# Changing a minibinder against a Rosistilla arrestin-like protein

Our target was the arrestin-like N-terminal domain-containing protein from Rosistilla.

Target sequence: MISIQLDREEGVYAPGDLLECNWRIGRIGLDEIQSVEASVLWYTEGKGDEDFSVHHFVRVSGEQLRKLGDSYQHSLVTALPMSPLTYDGQLLRIRWCVRLRIFLPNENDTVWQQPFFLGYADSDA

Starting binder sequence: RVYDFDDDDVKIKIYVSPNGNTLIIIEDDDETYAEYQTPDGVYYYVEDDDDEIEELIKLFEENQ

Folding the sequences together gives this model.
Amino acid sequence: MISIQLDREEGVYAPGDLLECNWRIGRIGLDEIQSVEASVLWYTEGKGDEDFSVHHFVRVSGEQLRKLGDSYQHSLVTALPMSPLTYDGQLLRIRWCVRLRIFLPNENDTVWQQPFFLGYADSDA
Amino acid sequence: RVYDFDDDDVKIKIYVSPNGNTLIIIEDDDETYAEYQTPDGVYYYVEDDDDEIEELIKLFEENQ
């Protein structure tokens, strides 16, 4: 089991806010993992190919994962940038997420994501 | 504040102002599209109209 938990339940952030993320990888498959990258990134959807940009990341080796065990809560903390903002247009969409990329033997990588919103949205009415 | 992507026949430029207004200009073959959005919900979409696209660019530049 893989879990990604943001420090804000609704996942809503303003530019410049601090984002804290905790992630955990369960017992199954832990022995085969070569490394994990946890990234804060944004990507495009819509017209054109998917493009993305990594704002911040951390990497944990398989050795460290096994040493800490399946109960350990890994963390990532970063200040969010001023741009680009989450965007929902007809031609293009911009999405933000925390992405875990799990590297396995024989190039069998897997990816898990936790989306979040970055912008000047007012509160949640 | 400018992000450029060149995806084969599609060129995408994303402009973001300090106050969060977003202007997107896309060139796809012979057509140019633009969209503009503010955080408070103003939205414009222009399809292949050079004069209206220029007006959106001015709007973006005036509201920074």

Every structure and outcome here came from computation, and nothing was measured in a laboratory.

## Round 1: Y3F, I26S and Q37N

Let's begin on the binder's first strand, where Tyr3 lay against the target's Trp42 and Pro84 and hydrogen-bonded to Ser83. On binder strands three and four, Ile26 touched target Lys47 and Leu91, and Gln37 touched target Tyr87.

The predicted effect was negative, and the starting sequence remained our working design. The variant could not be placed reliably on the target. A small, polar serine may have covered Leu91 poorly, though any of the three changes could have contributed.

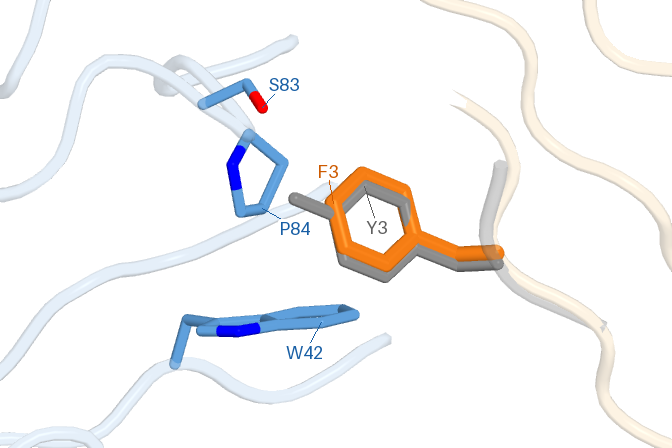
Y3F beside target Trp42, Ser83 and Pro84, with the old side chain gray, the new one orange and the target's residues blue. Throughout, dashed lines are the polar contacts of just the one model drawn; some don't hold up in repeat predictions, and the text doesn't count them.

## Round 2: D7Y, I14L and E35N

Binder Asp7, on strand one, hydrogen-bonded to the backbone of target Asp49, while Ile14, on strand two, met target Leu92 and Ile94. On strand four, binder Glu35 hydrogen-bonded to target Tyr87 and the backbone of Gln90 and Leu91.

Together, the changes had a strongly negative predicted effect. No dependable binding arrangement emerged. Backbone NH groups make good partners for a carboxylate, so one possibility is that the shorter, neutral asparagine could not hold that target loop as glutamate had.

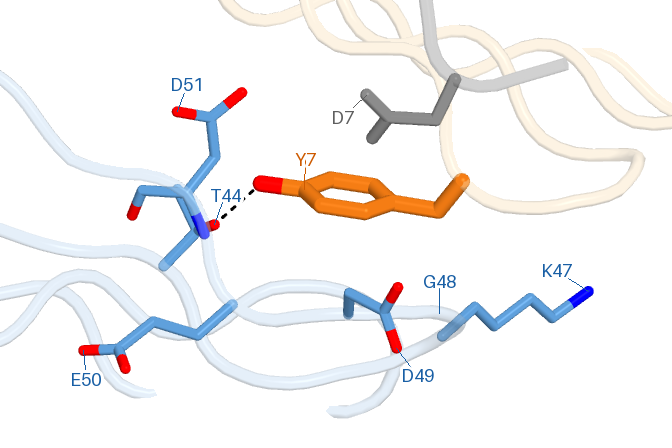
D7Y with target Thr44 and the stretch from Lys47 to Asp51.

## Round 3: I24T, A34F and Y36Q

Ile24, on the binder's third strand, rested against target Tyr87 and Leu92. On the next strand, Ala34 and Tyr36 only grazed target Leu91 and Tyr87, respectively.

The predicted effect was strongly negative, and the binder's placement became uncertain. Threonine probably offered too little nonpolar surface to the target's ring and leucine, although the other two changes might have disturbed the binder's own fold.

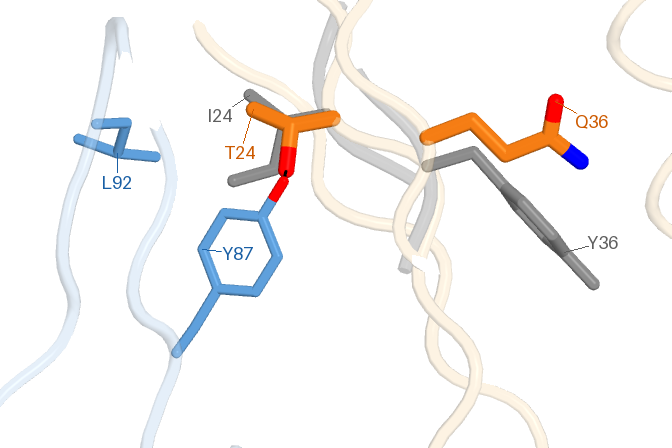
I24T and Y36Q near target Tyr87 and Leu92.

## Round 4: I26T, Y36W and Y43S

Recall that binder Ile26 touched target Lys47 and Leu91, and that binder Tyr36 hardly reached target Tyr87. Tyr43, on the binder's fifth strand, hydrogen-bonded to the backbone of target Gln90.

This set came out negative in the prediction, with no trustworthy complex to inspect. As in round 1, a smaller polar residue at position 26 may have left Leu91 less well covered, but in neither round was that change made alone.

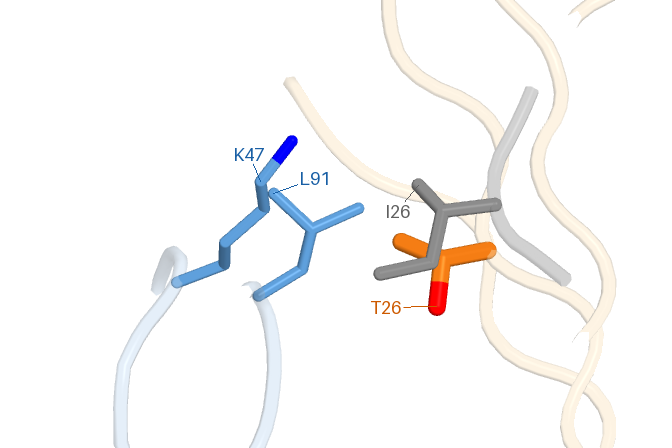
I26T beside target Lys47 and Leu91.

## Round 5: Y3D and D28E

Binder Tyr3 sat against target Trp42, Ser83 and Pro84. Asp28, in a binder loop, formed a salt bridge with target Lys47.

For this pair the predicted effect was negative, and the new contacts could not be read with confidence. Glutamate kept the charge at position 28, so suspicion fell more on Y3D, which replaced an aromatic ring with a charge beside largely nonpolar partners.

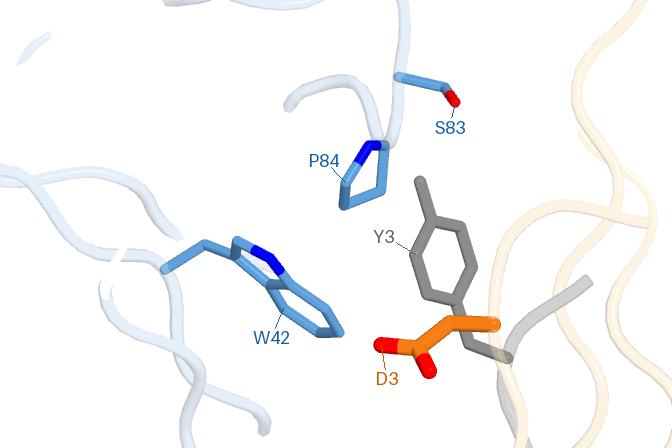
Y3D with target Trp42, Ser83 and Pro84.

## Round 6: P18D, T22I and E52I

Pro18, in a binder loop, just brushed target Tyr120, and Thr22, on strand three, touched target Tyr87. Glu52, in the binder's helix, had no consistent contact with the target.

The predicted effect was positive, and all three changes entered the working design. Binder Ile22 lay against Tyr87, while Asp18 and Ile52 had no lasting target partners. Elsewhere, binder Ile26 gained packing with target Leu92, and binder Tyr43 with target Gln90. Binder Val16 and Pro39 lost touch with target Pro84 and Tyr120, respectively.

Why might this have helped? Isoleucine keeps the branched shape that suits a strand while offering an aromatic ring more hydrocarbon than threonine does. That made T22I a plausible contributor, though the other changes could have acted through the fold.

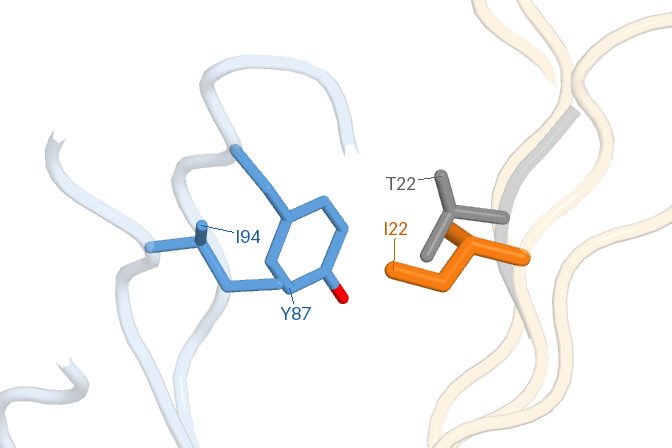
T22I near target Tyr87 and Ile94.

## Round 7: Y3L and A34L

In the updated working design, Tyr3 still met target Trp42, Ser83 and Pro84, and Ala34 made only glancing contact with target Leu91.

Here the prediction showed a large negative effect and no convincing placement. Leucine is hydrophobic, but it may have been a poor substitute for a flat ring against tryptophan and proline. Added bulk at binder position 34 was another possible cause.

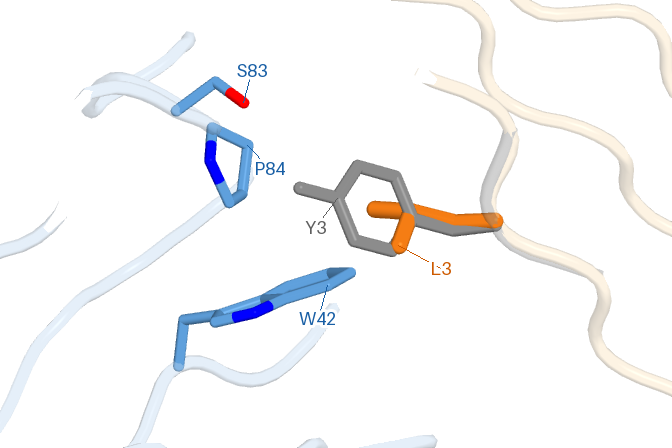
Y3L, overlaid on the earlier design's pose, with target Trp42, Ser83 and Pro84.

## Round 8: D4I and V16A

Asp4, on the binder's first strand, had no regular target partner. Val16, on its second, touched target Ser83.

The predicted effect was strongly positive, and both changes were carried forward. Binder Ala16 now met target Pro84, while Ile4 made no persistent target contact. Binder Asp18 reached target Met82, binder Pro39 regained target Tyr120, and the hydrogen bond from binder Tyr43 moved from the backbone of target Gln90 to its side chain.

Notice that binder Tyr3 lost its hydrogen bonds to target Ser83, which suggests they were dispensable. Perhaps the smaller alanine let the sheet settle closer, or isoleucine steadied a very acidic strand. The round could not separate these ideas.

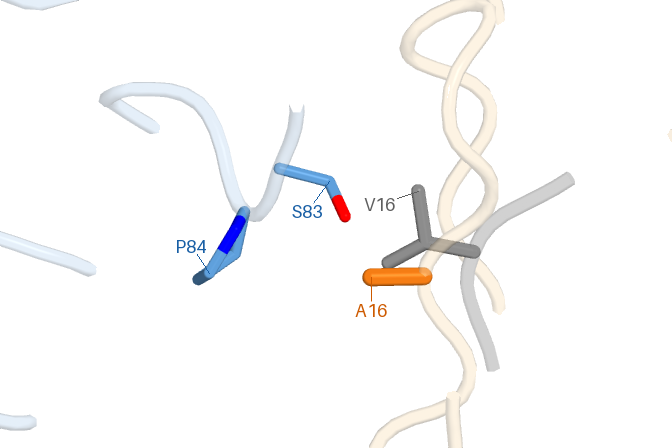
V16A beside target Ser83 and Pro84.

## Round 9: A34S and E35D

Binder Ala34 grazed target Leu91. Its neighbor Glu35 nestled against the target loop, hydrogen-bonding to Tyr87 and the backbone of Gln90, Leu91 and, by now, Leu92.

The result was a strongly negative predicted effect. Ser34 grazed Leu91 much as alanine had. Asp35 lost the bond to Leu92 and the packing against target Gly89 and Gln90, though it kept its other hydrogen bonds. Aspartate has the same charge but is one carbon shorter, so reach was the likeliest issue, with a contribution from serine still possible.

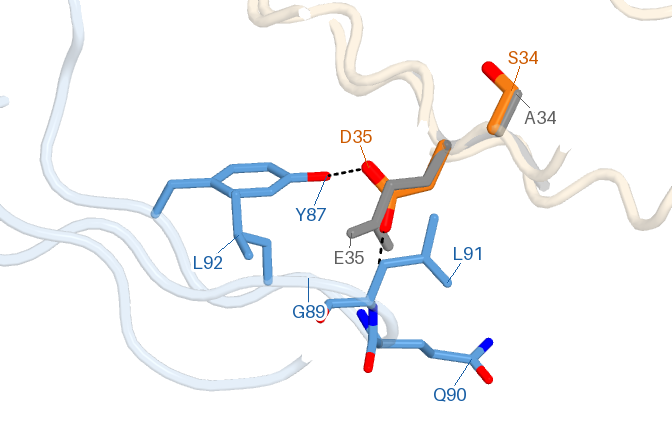
E35D and A34S with target Tyr87 and Gly89 through Leu92.

## Round 10: D18W, I24F and Y33L

Binder Asp18 touched target Met82, and binder Ile24 met target Tyr87 and Leu92. From strand four, Tyr33 lay against target Lys47 and Leu91.

The predicted effect was sharply negative, leaving no reliable view of the complex. Both threonine and phenylalanine at position 24 had now appeared in losing variants, hinting that isoleucine's size and shape mattered, although neither change was tested alone.

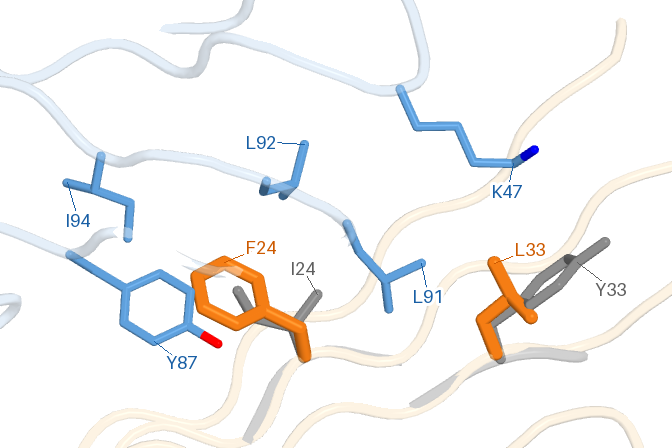
I24F and Y33L, overlaid on the earlier design's pose, with target Lys47, Tyr87, Leu91 and Leu92.

## Round 11: D18H, I22L and Y45M

Binder Asp18 and Ile22 contacted target Met82 and Tyr87, respectively. Tyr45, on strand five, covered target Gln90 and Leu91.

A large negative effect was predicted. His18 scarcely reached Met82, Leu22 kept Tyr87, and Met45 held only Leu91. Binder Asp7 and Ala16 also let go of target Asp49 and Pro84. Those scattered losses apparently outweighed gains such as binder Val10 meeting target Gly48.

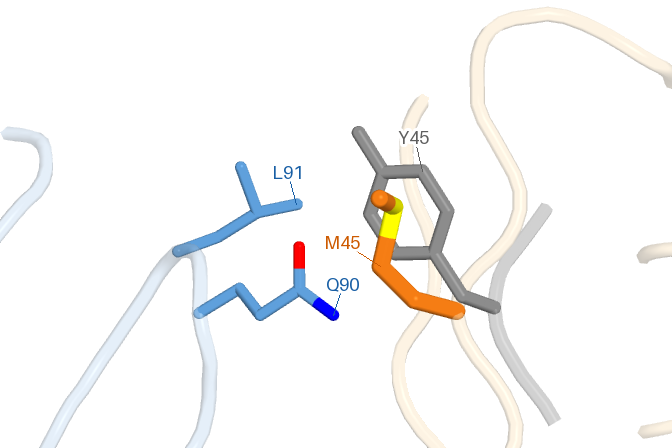
Y45M beside target Gln90 and Leu91.

## Round 12: I22F, E35M and Y45R

All three binder positions faced one target loop. Ile22 met its Tyr87, Glu35 bonded to that tyrosine and the nearby backbone, and Tyr45 covered its Gln90 and Leu91.

The predicted effect was heavily negative, and the binder found no well-defined position. Methionine cannot reproduce a carboxylate's hydrogen bonds, which offered a likely explanation, though the other changes may have added to the cost.

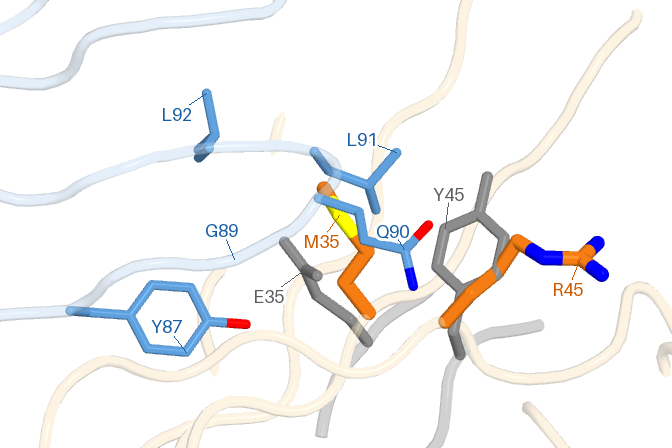
E35M and Y45R, overlaid on the earlier design's pose, with target Tyr87 and Gly89 through Leu92.

## Round 13: D7S and Y43P

Binder Asp7 bonded to the backbone of target Asp49, close to the like charges of target Asp49 and Asp51. Binder Tyr43 hydrogen-bonded to target Gln90.

This pair proved strongly negative in the prediction. Neither new residue kept a stable target contact, and binder Glu35 lost its packing with target Tyr87 and its bond to Leu92. Any relief of charge repulsion was seemingly outweighed, and proline, which lacks a backbone NH, may also have distorted strand five.

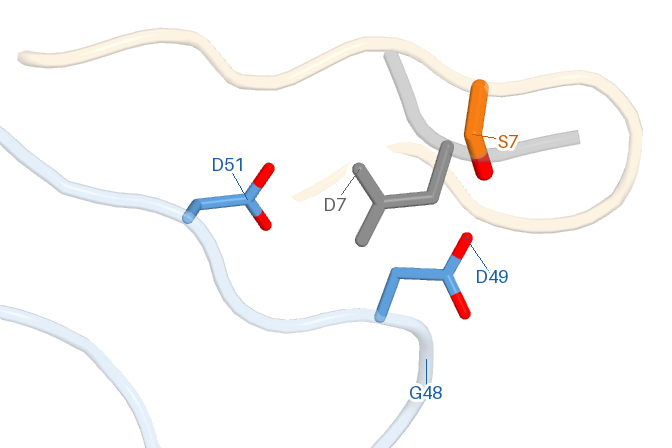
D7S with target Gly48, Asp49 and Asp51.

## Round 14: D7N and I22R

In the working design, Asp7 held the backbone of target Asp49, and Ile22 rested on target Tyr87.

The predicted effect was negative by a wide margin, with no credible arrangement to examine. A long, charged arginine may have fitted poorly where isoleucine had met the ring, and asparagine may not have preserved the hold on Asp49.

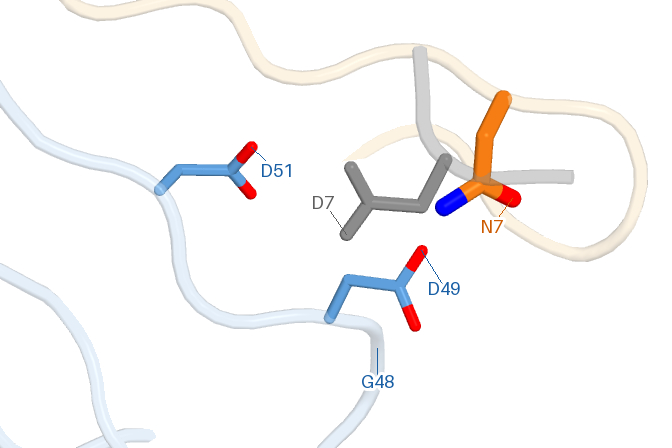
D7N, overlaid on the earlier design's pose, with target Gly48, Asp49 and Asp51.

## Round 15: Y3G, F5M and D7Q

Now follow the binder's first strand. Tyr3 met target Trp42 and Pro84, Phe5 met target Trp42 and Asp51, and Asp7 bonded to target Asp49.

Changing all three had a strongly negative predicted effect and left the binding geometry unresolved. Removing both rings probably deprived Trp42 of much of its cover, and flexible glycine may have loosened the strand.

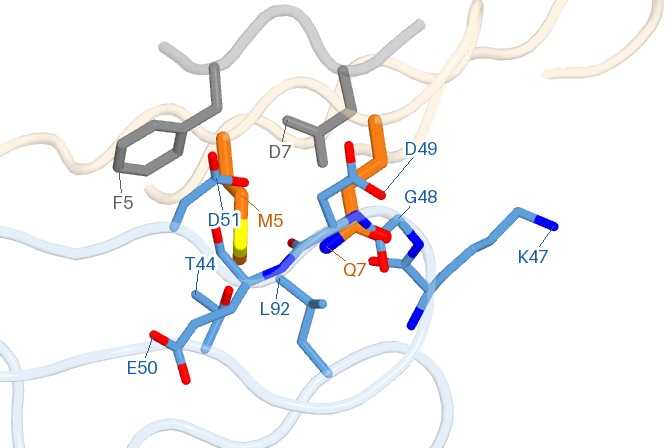
D7Q and F5M, overlaid on the earlier design's pose, with target Thr44, Lys47 through Asp51, and Leu92.

## Round 16: Y3G and F5Y

Binder Tyr3 and Phe5 shared target Trp42, with the former also touching target Pro84 and the latter target Asp51.

Again the predicted effect was strongly negative, and the placement was unreliable. Keeping binder Asp7 and a ring at position 5 was not enough. That pointed toward glycine at position 3, although the new hydroxyl on Tyr5 could also have hurt.

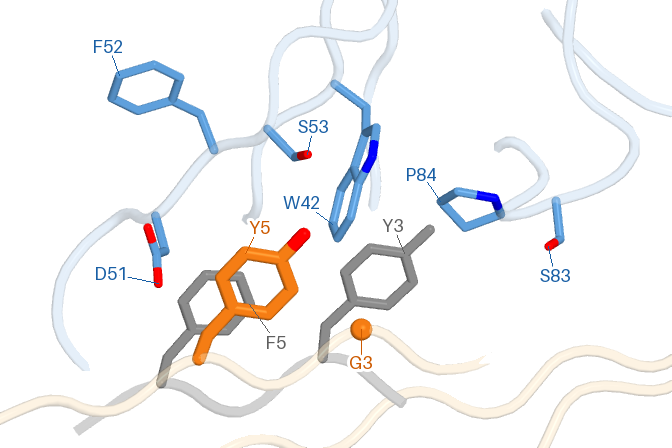
F5Y and Y3G near target Trp42, Asp51, Phe52 and Pro84.

## Round 17: Y3W, D7N and Y43T

Binder Tyr3 lay against target Trp42 and Pro84, while binder Asp7 and Tyr43 hydrogen-bonded to target Asp49 and Gln90, respectively.

Overall, the predicted effect was negative. Trp3 kept both partners and added target Ser83, and binder Phe5 gained target Phe52. However, Asn7 and Thr43 had no enduring target contacts, and binder Glu35 lost part of its grip. The larger ring seemed to be accommodated, so the cost more likely came from the lost polar contacts.

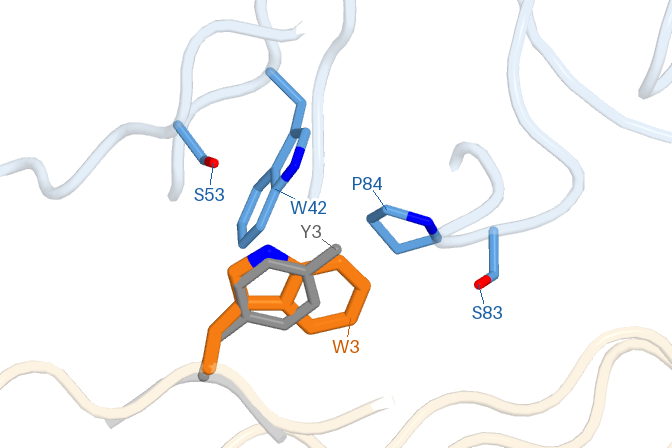
Y3W with target Trp42, Ser53, Ser83 and Pro84.

## Round 18: Y3T, I14A and Y45E

Binder Tyr3 met target Trp42 and Pro84, binder Ile14 met target Trp42, Leu92 and Ile94, and binder Tyr45 covered target Gln90 and Leu91.

The predicted effect was large and negative. The binder shifted, with Thr3 only skimming target Ser83 and Leu85, Ala14 hardly reaching Leu92, and Glu45 keeping just Leu91. Binder Ile4 formed a new backbone hydrogen bond with target Leu85, but the new contacts apparently could not replace the lost hydrophobic packing and binder Asp7's hold on target Asp49.

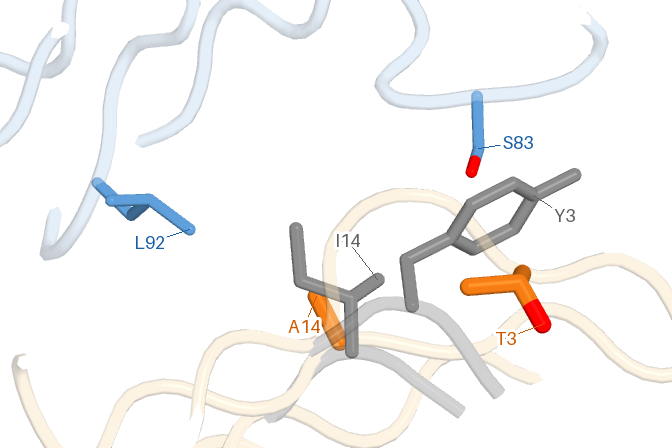
Y3T and I14A near target Ser83 and Leu92, with the old binder overlaid on the new pose.

## What the predictions favored

The best design came from round 8 and carried D4I, V16A, P18D, T22I and E52I. Relative to the start, the predicted effect was strongly positive, and the interface was modelled with confidence.

Final binder sequence: RVYIFDDDDVKIKIYASDNGNILIIIEDDDETYAEYQTPDGVYYYVEDDDDIIEELIKLFEENQ

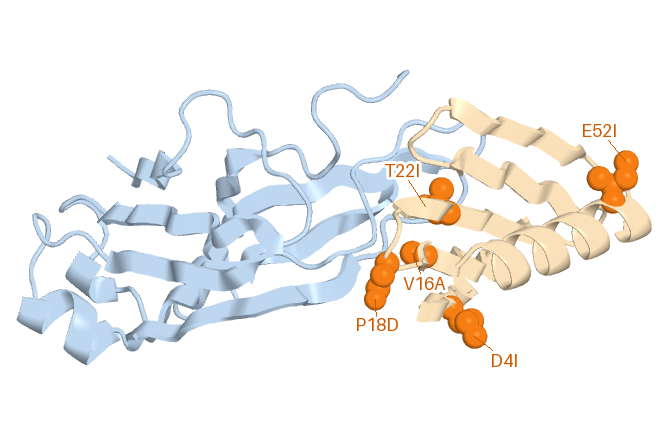
The whole final complex, with the target pale blue, the binder pale orange and side chains that differ from the start as orange spheres.

So what did this target want? Because changes always came in groups, the answer is an inference. The predictions favored a binder sheet with isoleucines at 14, 22, 24 and 26, together covering target Trp42, Tyr87, Leu91, Leu92 and Ile94. They favored aromatic rings at binder positions 3 and 5 around target Trp42, and at 33 and 45 around target Leu91. A small Ala16 facing target Pro84 did well in combination with binder Ile4.

Among polar contacts, the predictions favored the full reach of binder Glu35 to the target backbone from Gln90 to Leu92. The best design also kept its Asp7, Asp28 and Tyr43, paired with target Asp49, Lys47 and Gln90, respectively. The predictions went against variants that shortened or neutralized binder Glu35, replaced Asp7, removed the ring at position 3, put small or polar residues in the isoleucine patch, or placed glycine at 3 or proline at 43.